Designing a minibinder for a nuclear transport factor 2 family protein

How does a small protein grip a surface where greasy side chains, charges and exposed backbone lie side by side? It must cover the nonpolar groups while repaying the polar ones for the water they lose. That is the problem posed by our target, a nuclear transport factor 2 family protein from Lentzea. All structures and binding outcomes here are computed rather than measured.

Target sequence: MYGMSYDEVMQWFAKWDELAVKGEVEQMADMALFPINTVTDGSATSWDRERFLKEMGAQLGGGGEVKMESVRTPHFINDNLVFVITDGTINGYTVRYGDLLVKVGDEWKFQTMVQGGWA

Starting binder, 67 residues: SRLIVMLNTEPSSGRWFADVIVRKGDKTVKAVVPLADESDGLSREEIRRRLIAAAEEVEREFLEENR

Predicted complex (target, then binder):
Amino acid sequence: MYGMSYDEVMQWFAKWDELAVKGEVEQMADMALFPINTVTDGSATSWDRERFLKEMGAQLGGGGEVKMESVRTPHFINDNLVFVITDGTINGYTVRYGDLLVKVGDEWKFQTMVQGGWA
Amino acid sequence: SRLIVMLNTEPSSGRWFADVIVRKGDKTVKAVVPLADESDGLSREEIRRRLIAAAEEVEREFLEENR
Repeated sequence: MYGMSYDEVMQWFAKWDELAVKGEVEQMADMALFPINTVTDGSATSWDRERFLKEMGAQLGGGGEVKMESVRTPHFINDNLVFVITDGTINGYTVRYGDLLVKVGDEWKFQTMVQGGWA
Repeated sequence: SRLIVMLNTEPSSGRWFADVIVRKGDKTVKAVVPLADESDGLSREEIRRRLIAAAEEVEREFLEENR
């Protein structure tokens, strides 16, 4: 167990969640490594920064009610590469997804989103 | 309104806590609520129940202050 790296990842998600709540999509984009991979049931694609801003902006800019509870479980491949499983609920619906983070310099960057049933 | 809650741990002590973020309009509150020590041996299910309860309390207080 690498306590400092674990804490860095959990603080990364705390910041990510705060930005998502506030709708700060440009700052969220700064936390990603582009192209960012999006993987779902039978499909995979990559987004550049411009597409990320459009898609995430549309999702977060809707102003709808969102209630999310999550537990994140990091699985380190090494000190610079972590896959994080999220288990939780969004608006009462059970969700489970995965996120690959890669360390670039001293910063963790979001590189892959894995979610089932994307739609 | 938006509510996001994440289960987290404190690195030095192995304590579980909730990171709770609530937004309504232009106002946002962020709170950190202790839930348990890892040494207490509680199941993930019990920790998650405490997480949800903490989130509900923070949201209730926030909405009451900003009605």

The binder's first strand initially pairs with the backbone of target V66, M68 and S70, while its second and third strands meet a target helix. Each round changes the current lead, the best binder so far.

Round 1. We change L to V at position 7 and T to S at position 9, both in the first strand. L7 pairs with target S70 and touches target V71; T9 rests on target Y6. Is predicted binding left intact? Yes, and it improves, so both changes carry forward. V7 keeps leucine's contacts, S9 only grazes target Y6, and binder N8 gains a hydrogen bond to that tyrosine. Valine's preference for strands may help, but neither change is tested alone.

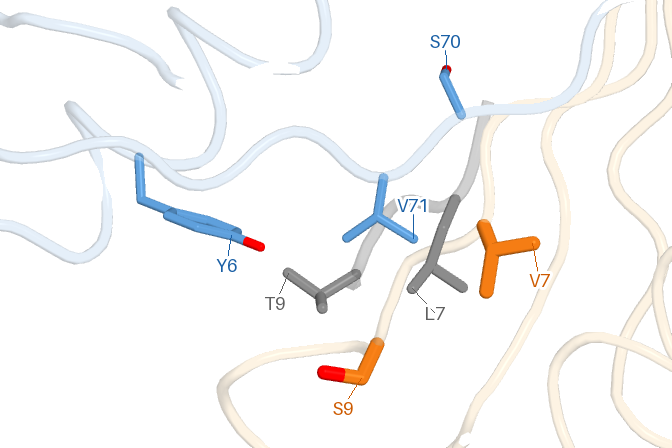
L to V at position 7 and T to S at 9, old side chains gray and new orange, with target Y6, S70 and V71 in blue. These views use one predicted model apiece and draw its polar contacts as dashes; a bond that most other predictions lack is treated as absent in the text.

Round 2. Next come I to V at position 4, R to Y at 23 and E to N at 56. Strand residues I4 and R23 flank target V21, while E56, on the binder's helix, forms a salt bridge with target K67. What is the net effect? A large predicted loss, with no reliable placement of the binder. Reduced packing and a missing charge pair could both contribute.

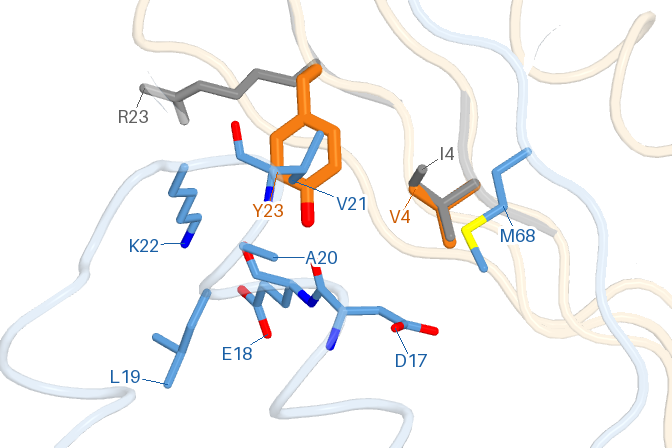
I to V at position 4 and R to Y at 23, laid onto the earlier pose near target D17, V21 and K22.

Round 3. Take I to L at position 21, in the second strand, and K to R at 30, in the third. I21 touches target D17 and E18, and K30 forms a salt bridge with the latter. Stronger or weaker? Much weaker, by prediction. L21 keeps both contacts, but R30 loses the bridge and merely brushes target A14, suggesting that positive charge alone is insufficient.

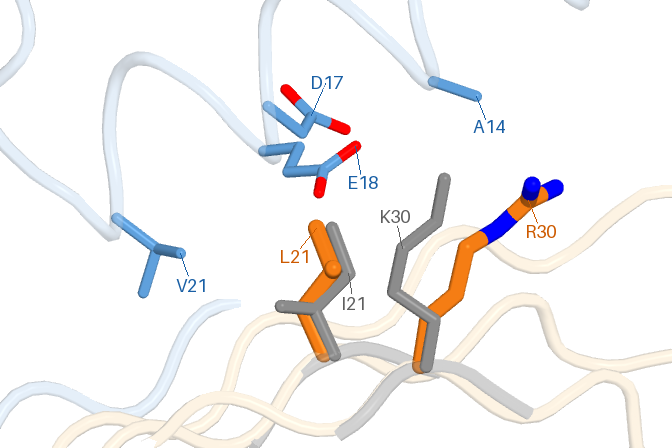
I to L at position 21 and K to R at 30, with target A14, D17 and E18.

Round 4. Now we change R to L at position 23, K to E at 30 and E to D at 56. R23 lies against target V21 and K22; the others pair with target E18 and K67, respectively. Does the binder attach better? No, it is predicted to attach far less well, and its placement is uncertain. Binder E30 may repel target E18.

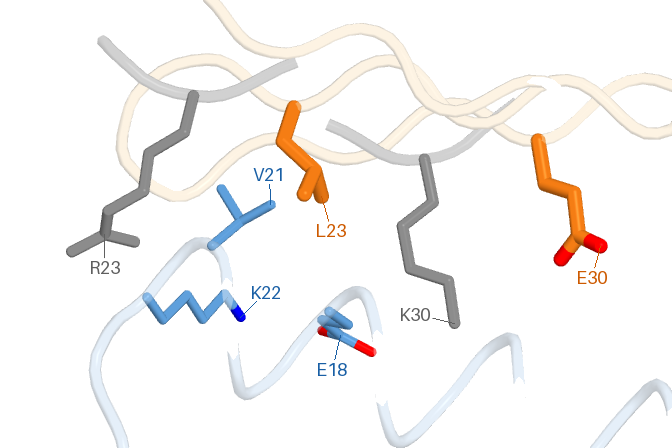
R to L at position 23 and K to E at 30, with target E18, V21 and K22.

Round 5. T28, in the third strand, leans on target K22. Does T to S at position 28 impair binding? Yes, predicted binding is impaired. Serine scarcely reaches the lysine, so threonine's methyl group probably supplies useful packing.

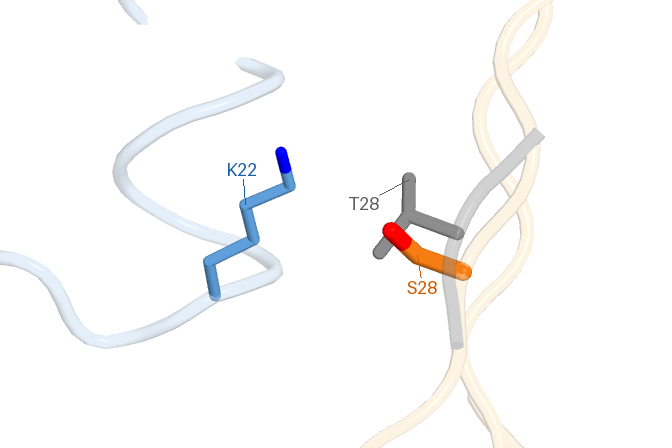
T to S at position 28, beside target K22.

Round 6. On the binder's helix, I52 touches target E69 and E56 pairs with target K67. What is the verdict on I to M at position 52 with E to K at 56? Strongly detrimental in the prediction, which yields no trustworthy complex. One likely cost is setting lysine against lysine.

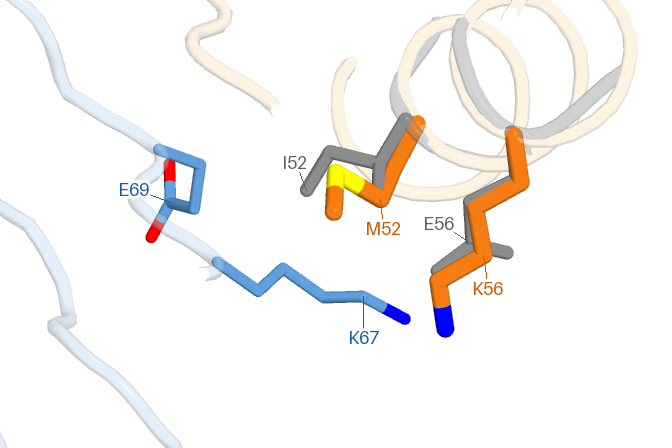
I to M at position 52 and E to K at 56, laid onto the earlier pose near target K67 and E69.

Round 7. Consider S to V at position 1, R to Y at 2 and P to K at 11. S1 pairs with target V66, R2 bonds to the backbone of target V21 and G64, and P11 touches target Y6. Does binding survive intact? No, predicted binding suffers badly, and the new contacts are uncertain. Tyrosine probably cannot reproduce arginine's multiple hydrogen bonds.

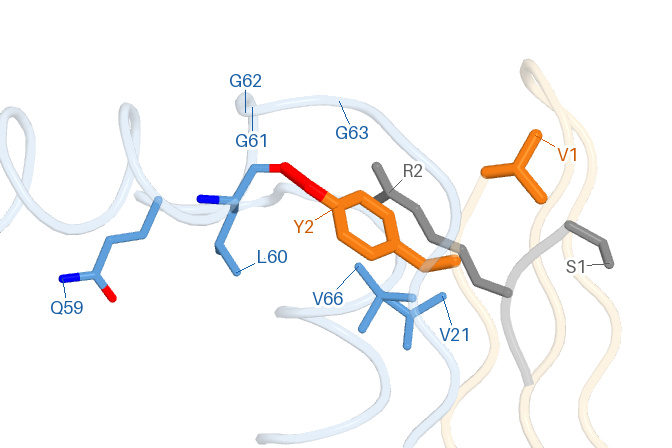
S to V at position 1 and R to Y at 2, with target V21, L60 and V66.

Round 8. We try D to S at position 19, K to R at 30 and P to F at 34. Of these strand residues, only K30 has a steady partner, target E18. Where does that leave binding? At a large predicted loss, without a dependable pose. Arginine at 30 is again a suspect, though the other changes might disturb the fold.

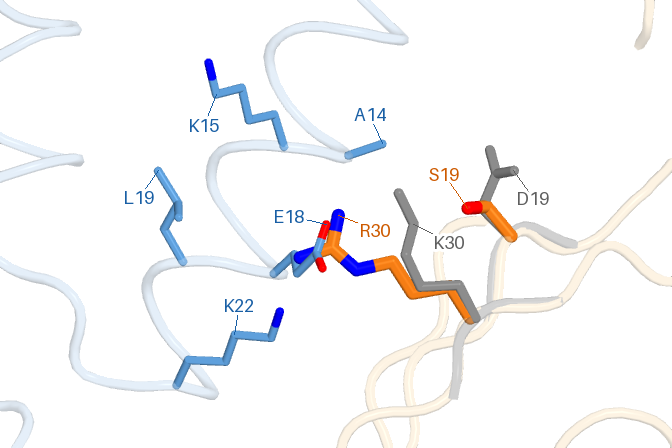
D to S at position 19 and K to R at 30, laid onto the earlier pose near target A14 and E18.

Round 9. Take S to D at position 1, V to I at 5 and T to S at 28. S1 and V5 pair with the target strand, and T28 touches target K22. Which word fits, stronger or weaker? Weaker, by a wide predicted margin. The pairing persists, but S28 hardly meets target K22 and binder K30 loses its packing against target E18. Since serine alone costs less, the other changes probably add harm, though their own contacts do not show how.

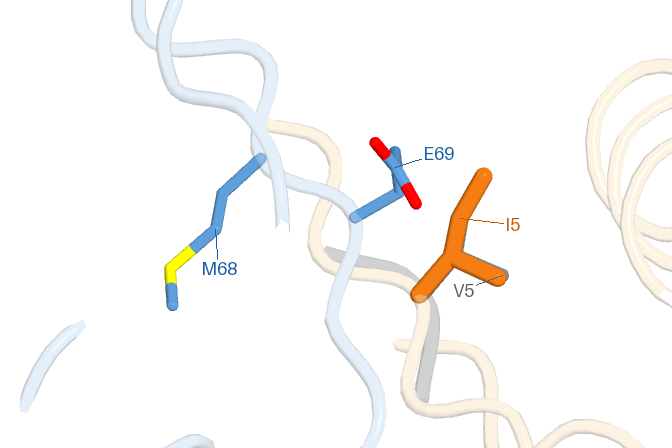
V to I at position 5, with target M68 and E69.

Round 10. Now come R to Q at position 2, L to Q at 3 and V to S at 7. R2 bonds to target backbone, while L3 and V7 lie against target K67 and V71, respectively. Would you say attachment improves? No, it is computed to be far poorer, with no convincing arrangement. The polar replacements may weaken both the strand and its packing.

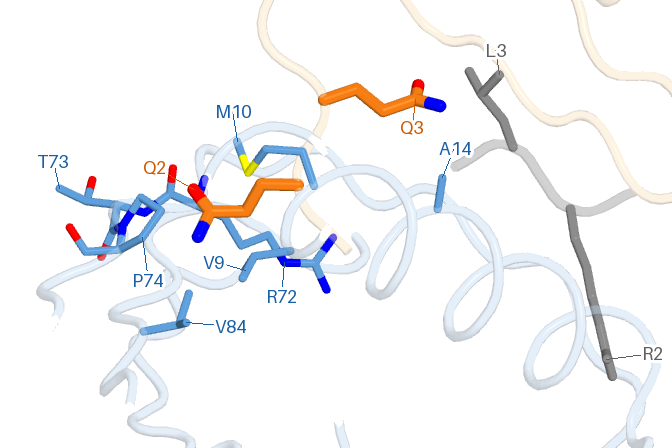
R to Q at position 2 and L to Q at 3, laid onto the earlier pose, with target M10, A14 and R72.

Round 11. We change R to F at position 23, K to R at 30 and R to K at 48. R23 covers target V21 and K22, K30 pairs with target E18, and helix residue R48 pairs with target E69. Is binding impaired? Yes, severely in the prediction, which cannot place the binder reliably. Two changes preserve charge, but may alter the reach that salt bridges require.

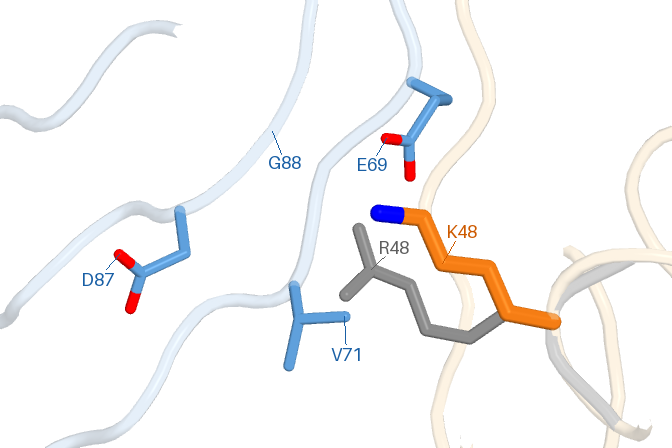
R to K at position 48, with target E69 and V71.

Round 12. Consider R to Y at position 2, V to M at 7 and I to N at 52. R2 bonds to target V21 and G64, V7 pairs with target S70, and I52 touches target E69. Your verdict? Very detrimental, as modelled. All three replacements make only glancing contact, so lost hydrogen bonds and packing probably share the blame.

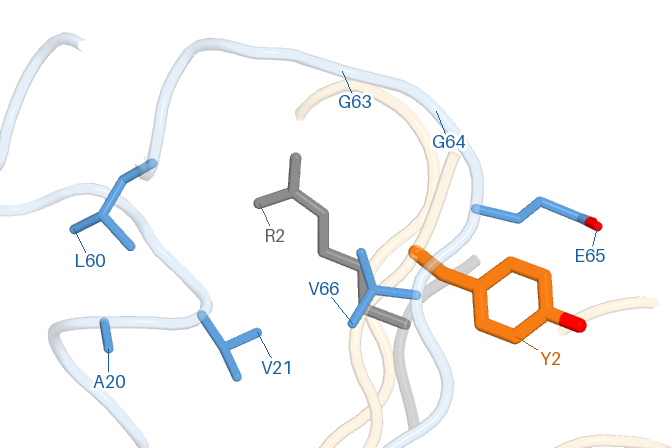
R to Y at position 2, with target V21, G64 and V66.

Round 13. We try V to L at position 7, R to D at 23 and R to N at 48. V7 touches target V71, R23 covers target V21 and K22, and R48 pairs with target E69. Is binding preserved? No, predicted binding falls sharply, and no clear pose emerges. The starting binder accommodates L7, so the lost arginines seem likelier causes.

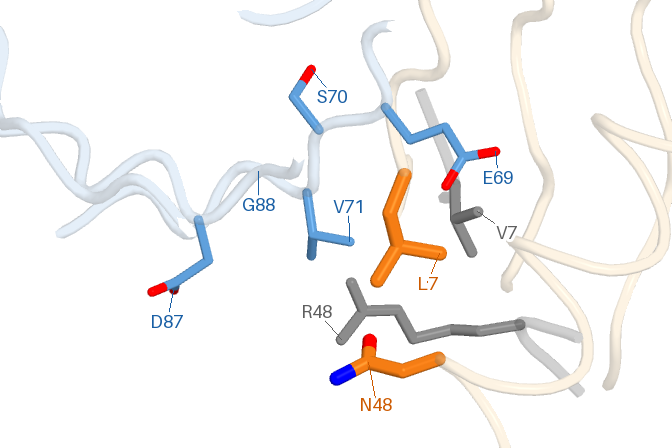
V to L at position 7 and R to N at 48, with target E69, S70 and V71.

Round 14. M6, in the first strand, nestles against target F13 and R72. What is the net effect of M to R at position 6? A large predicted loss, leaving the binder's placement in doubt. In the current lead's pose, the new positive charge would probably be crowded against target R72.

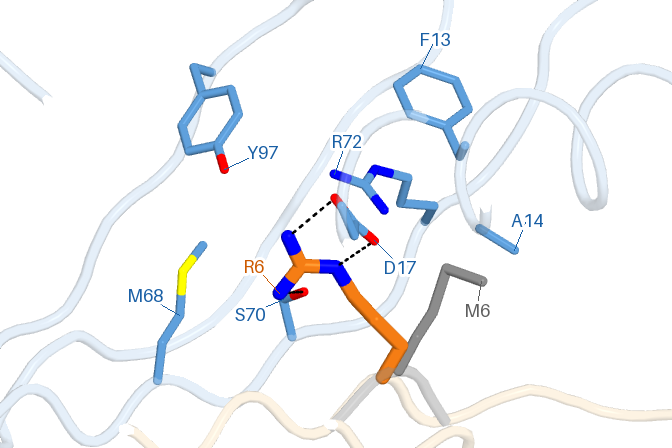
M to R at position 6, with target F13, D17 and R72.

Round 15. P11 sits against target Y6. With P to N at position 11, is binding stronger or weaker? Stronger, by prediction, and this becomes the current lead. N11 makes a backbone hydrogen bond to target Y6, and the pose shifts: binder S1 releases target V66, and binder L3 meets target E65. Removing proline frees the backbone and restores its amide hydrogen, which may permit the rearrangement.

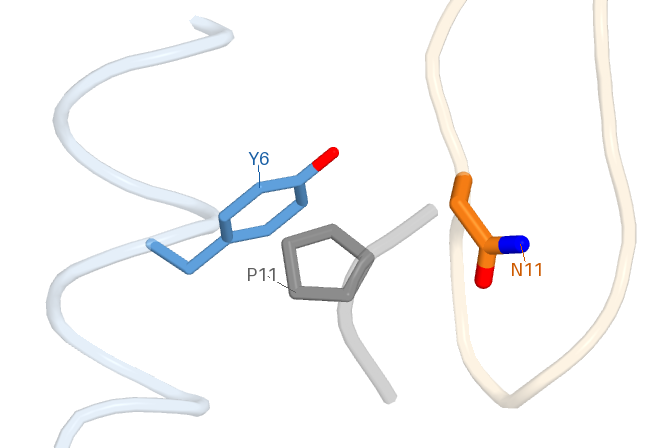
P to N at position 11 beside target Y6, with the old binder laid onto the new pose.

Round 16. Take R to K at position 2, M to R at 6 and E to F at 10. R2 bonds to the backbone of target L60, G62 and G64, M6 now touches target D17 and V21, and E10 touches target M10. Does the binder attach better? Yes, it is predicted to, and all three changes carry forward. K2 keeps the bonds to target L60 and G62, F10 offers target M10 a nonpolar ring, and R6 gains a salt bridge with target D17, although binder K30 loses its own bridge. Arginine probably suits position 6 now because the shifted pose faces it toward an acid, but its contribution is not isolated.

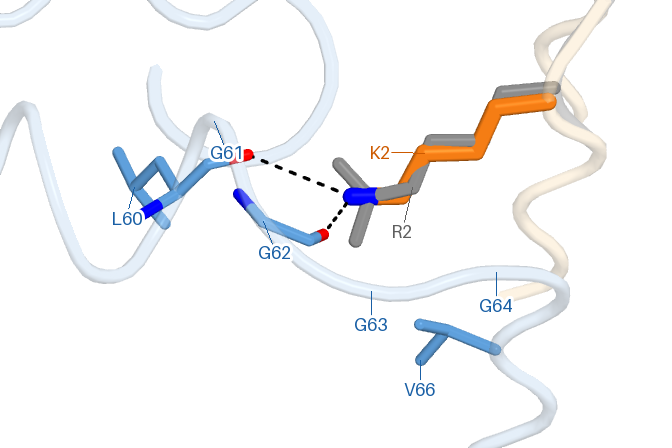
R to K at position 2, with target L60, G62 and G64.

Round 17. V33, in the third strand, has no steady target contact. What is the verdict on V to I at position 33? Neutral: predicted binding is about equal, and the current lead keeps valine. Isoleucine finds no lasting partner either, which probably explains the result.

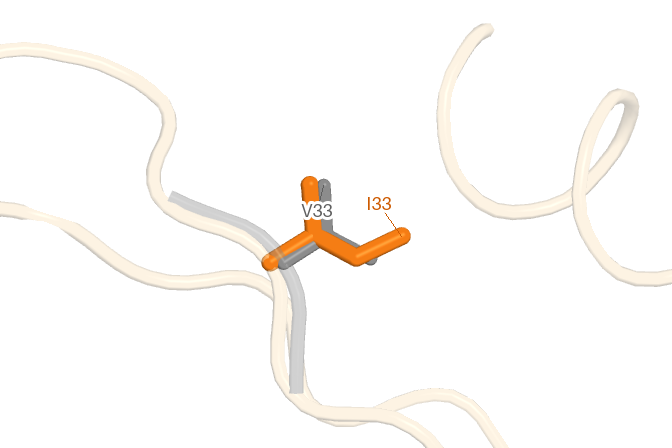
V to I at position 33, with no target residue close enough to draw.

Round 18. We change R to L at position 6, R to F at 48 and E to R at 59. The old residues form salt bridges with target D17, E69 and K67, respectively, though E59 also lies near the like-charged target E65. Does this impair binding? Yes, predicted binding is greatly impaired, with no credible pose. Removing these charge pairs together is the likely cause.

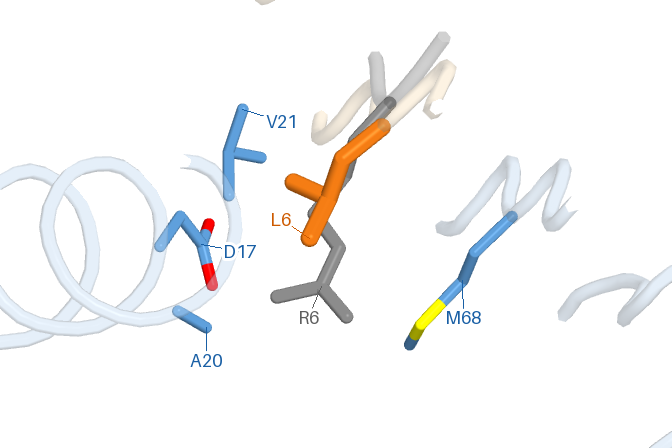
R to L at position 6, with target D17, V21 and M68.

The best design overall comes from round 16 and is predicted to bind far better than the start. It carries K2, R6, V7, S9, F10 and N11.

Final sequence: SKLIVRVNSFNSSGRWFADVIVRKGDKTVKAVVPLADESDGLSREEIRRRLIAAAEEVEREFLEENR

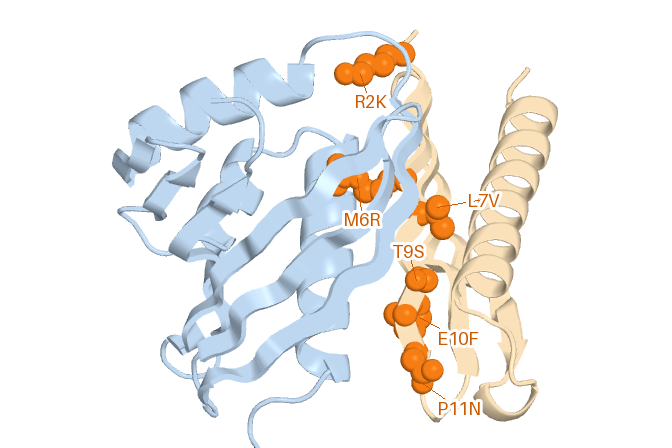
The final complex, target pale blue and binder pale orange, with side chains that differ from the start as orange spheres.

So what does this target want? The predictions favor a binder strand whose positions 3, 5, 7 and 9 pair with the backbone of target V66, M68 and S70, with nonpolar side chains at 3, 4, 5 and 7. Around it, they favor a long hydrogen bond donor at 2 and asparagine over proline at 11. In the resulting pose, arginine at 6 meets target D17 and phenylalanine at 10 covers target M10, though neither is shown to help alone.

Against the target helix, the predictions favor keeping binder I21, R23, T28 and K30, whose side chains pack along target D17, E18, V21 and K22. On the binder's helix, they favor positive R48 and nonpolar I52 at target E69, and an acid facing target K67, finally binder E59. Most of this evidence comes from combined changes. The predictions argue against trimming threonine at 28, putting positive charge beside target R72 or K67, and assuming that lysine and arginine are interchangeable.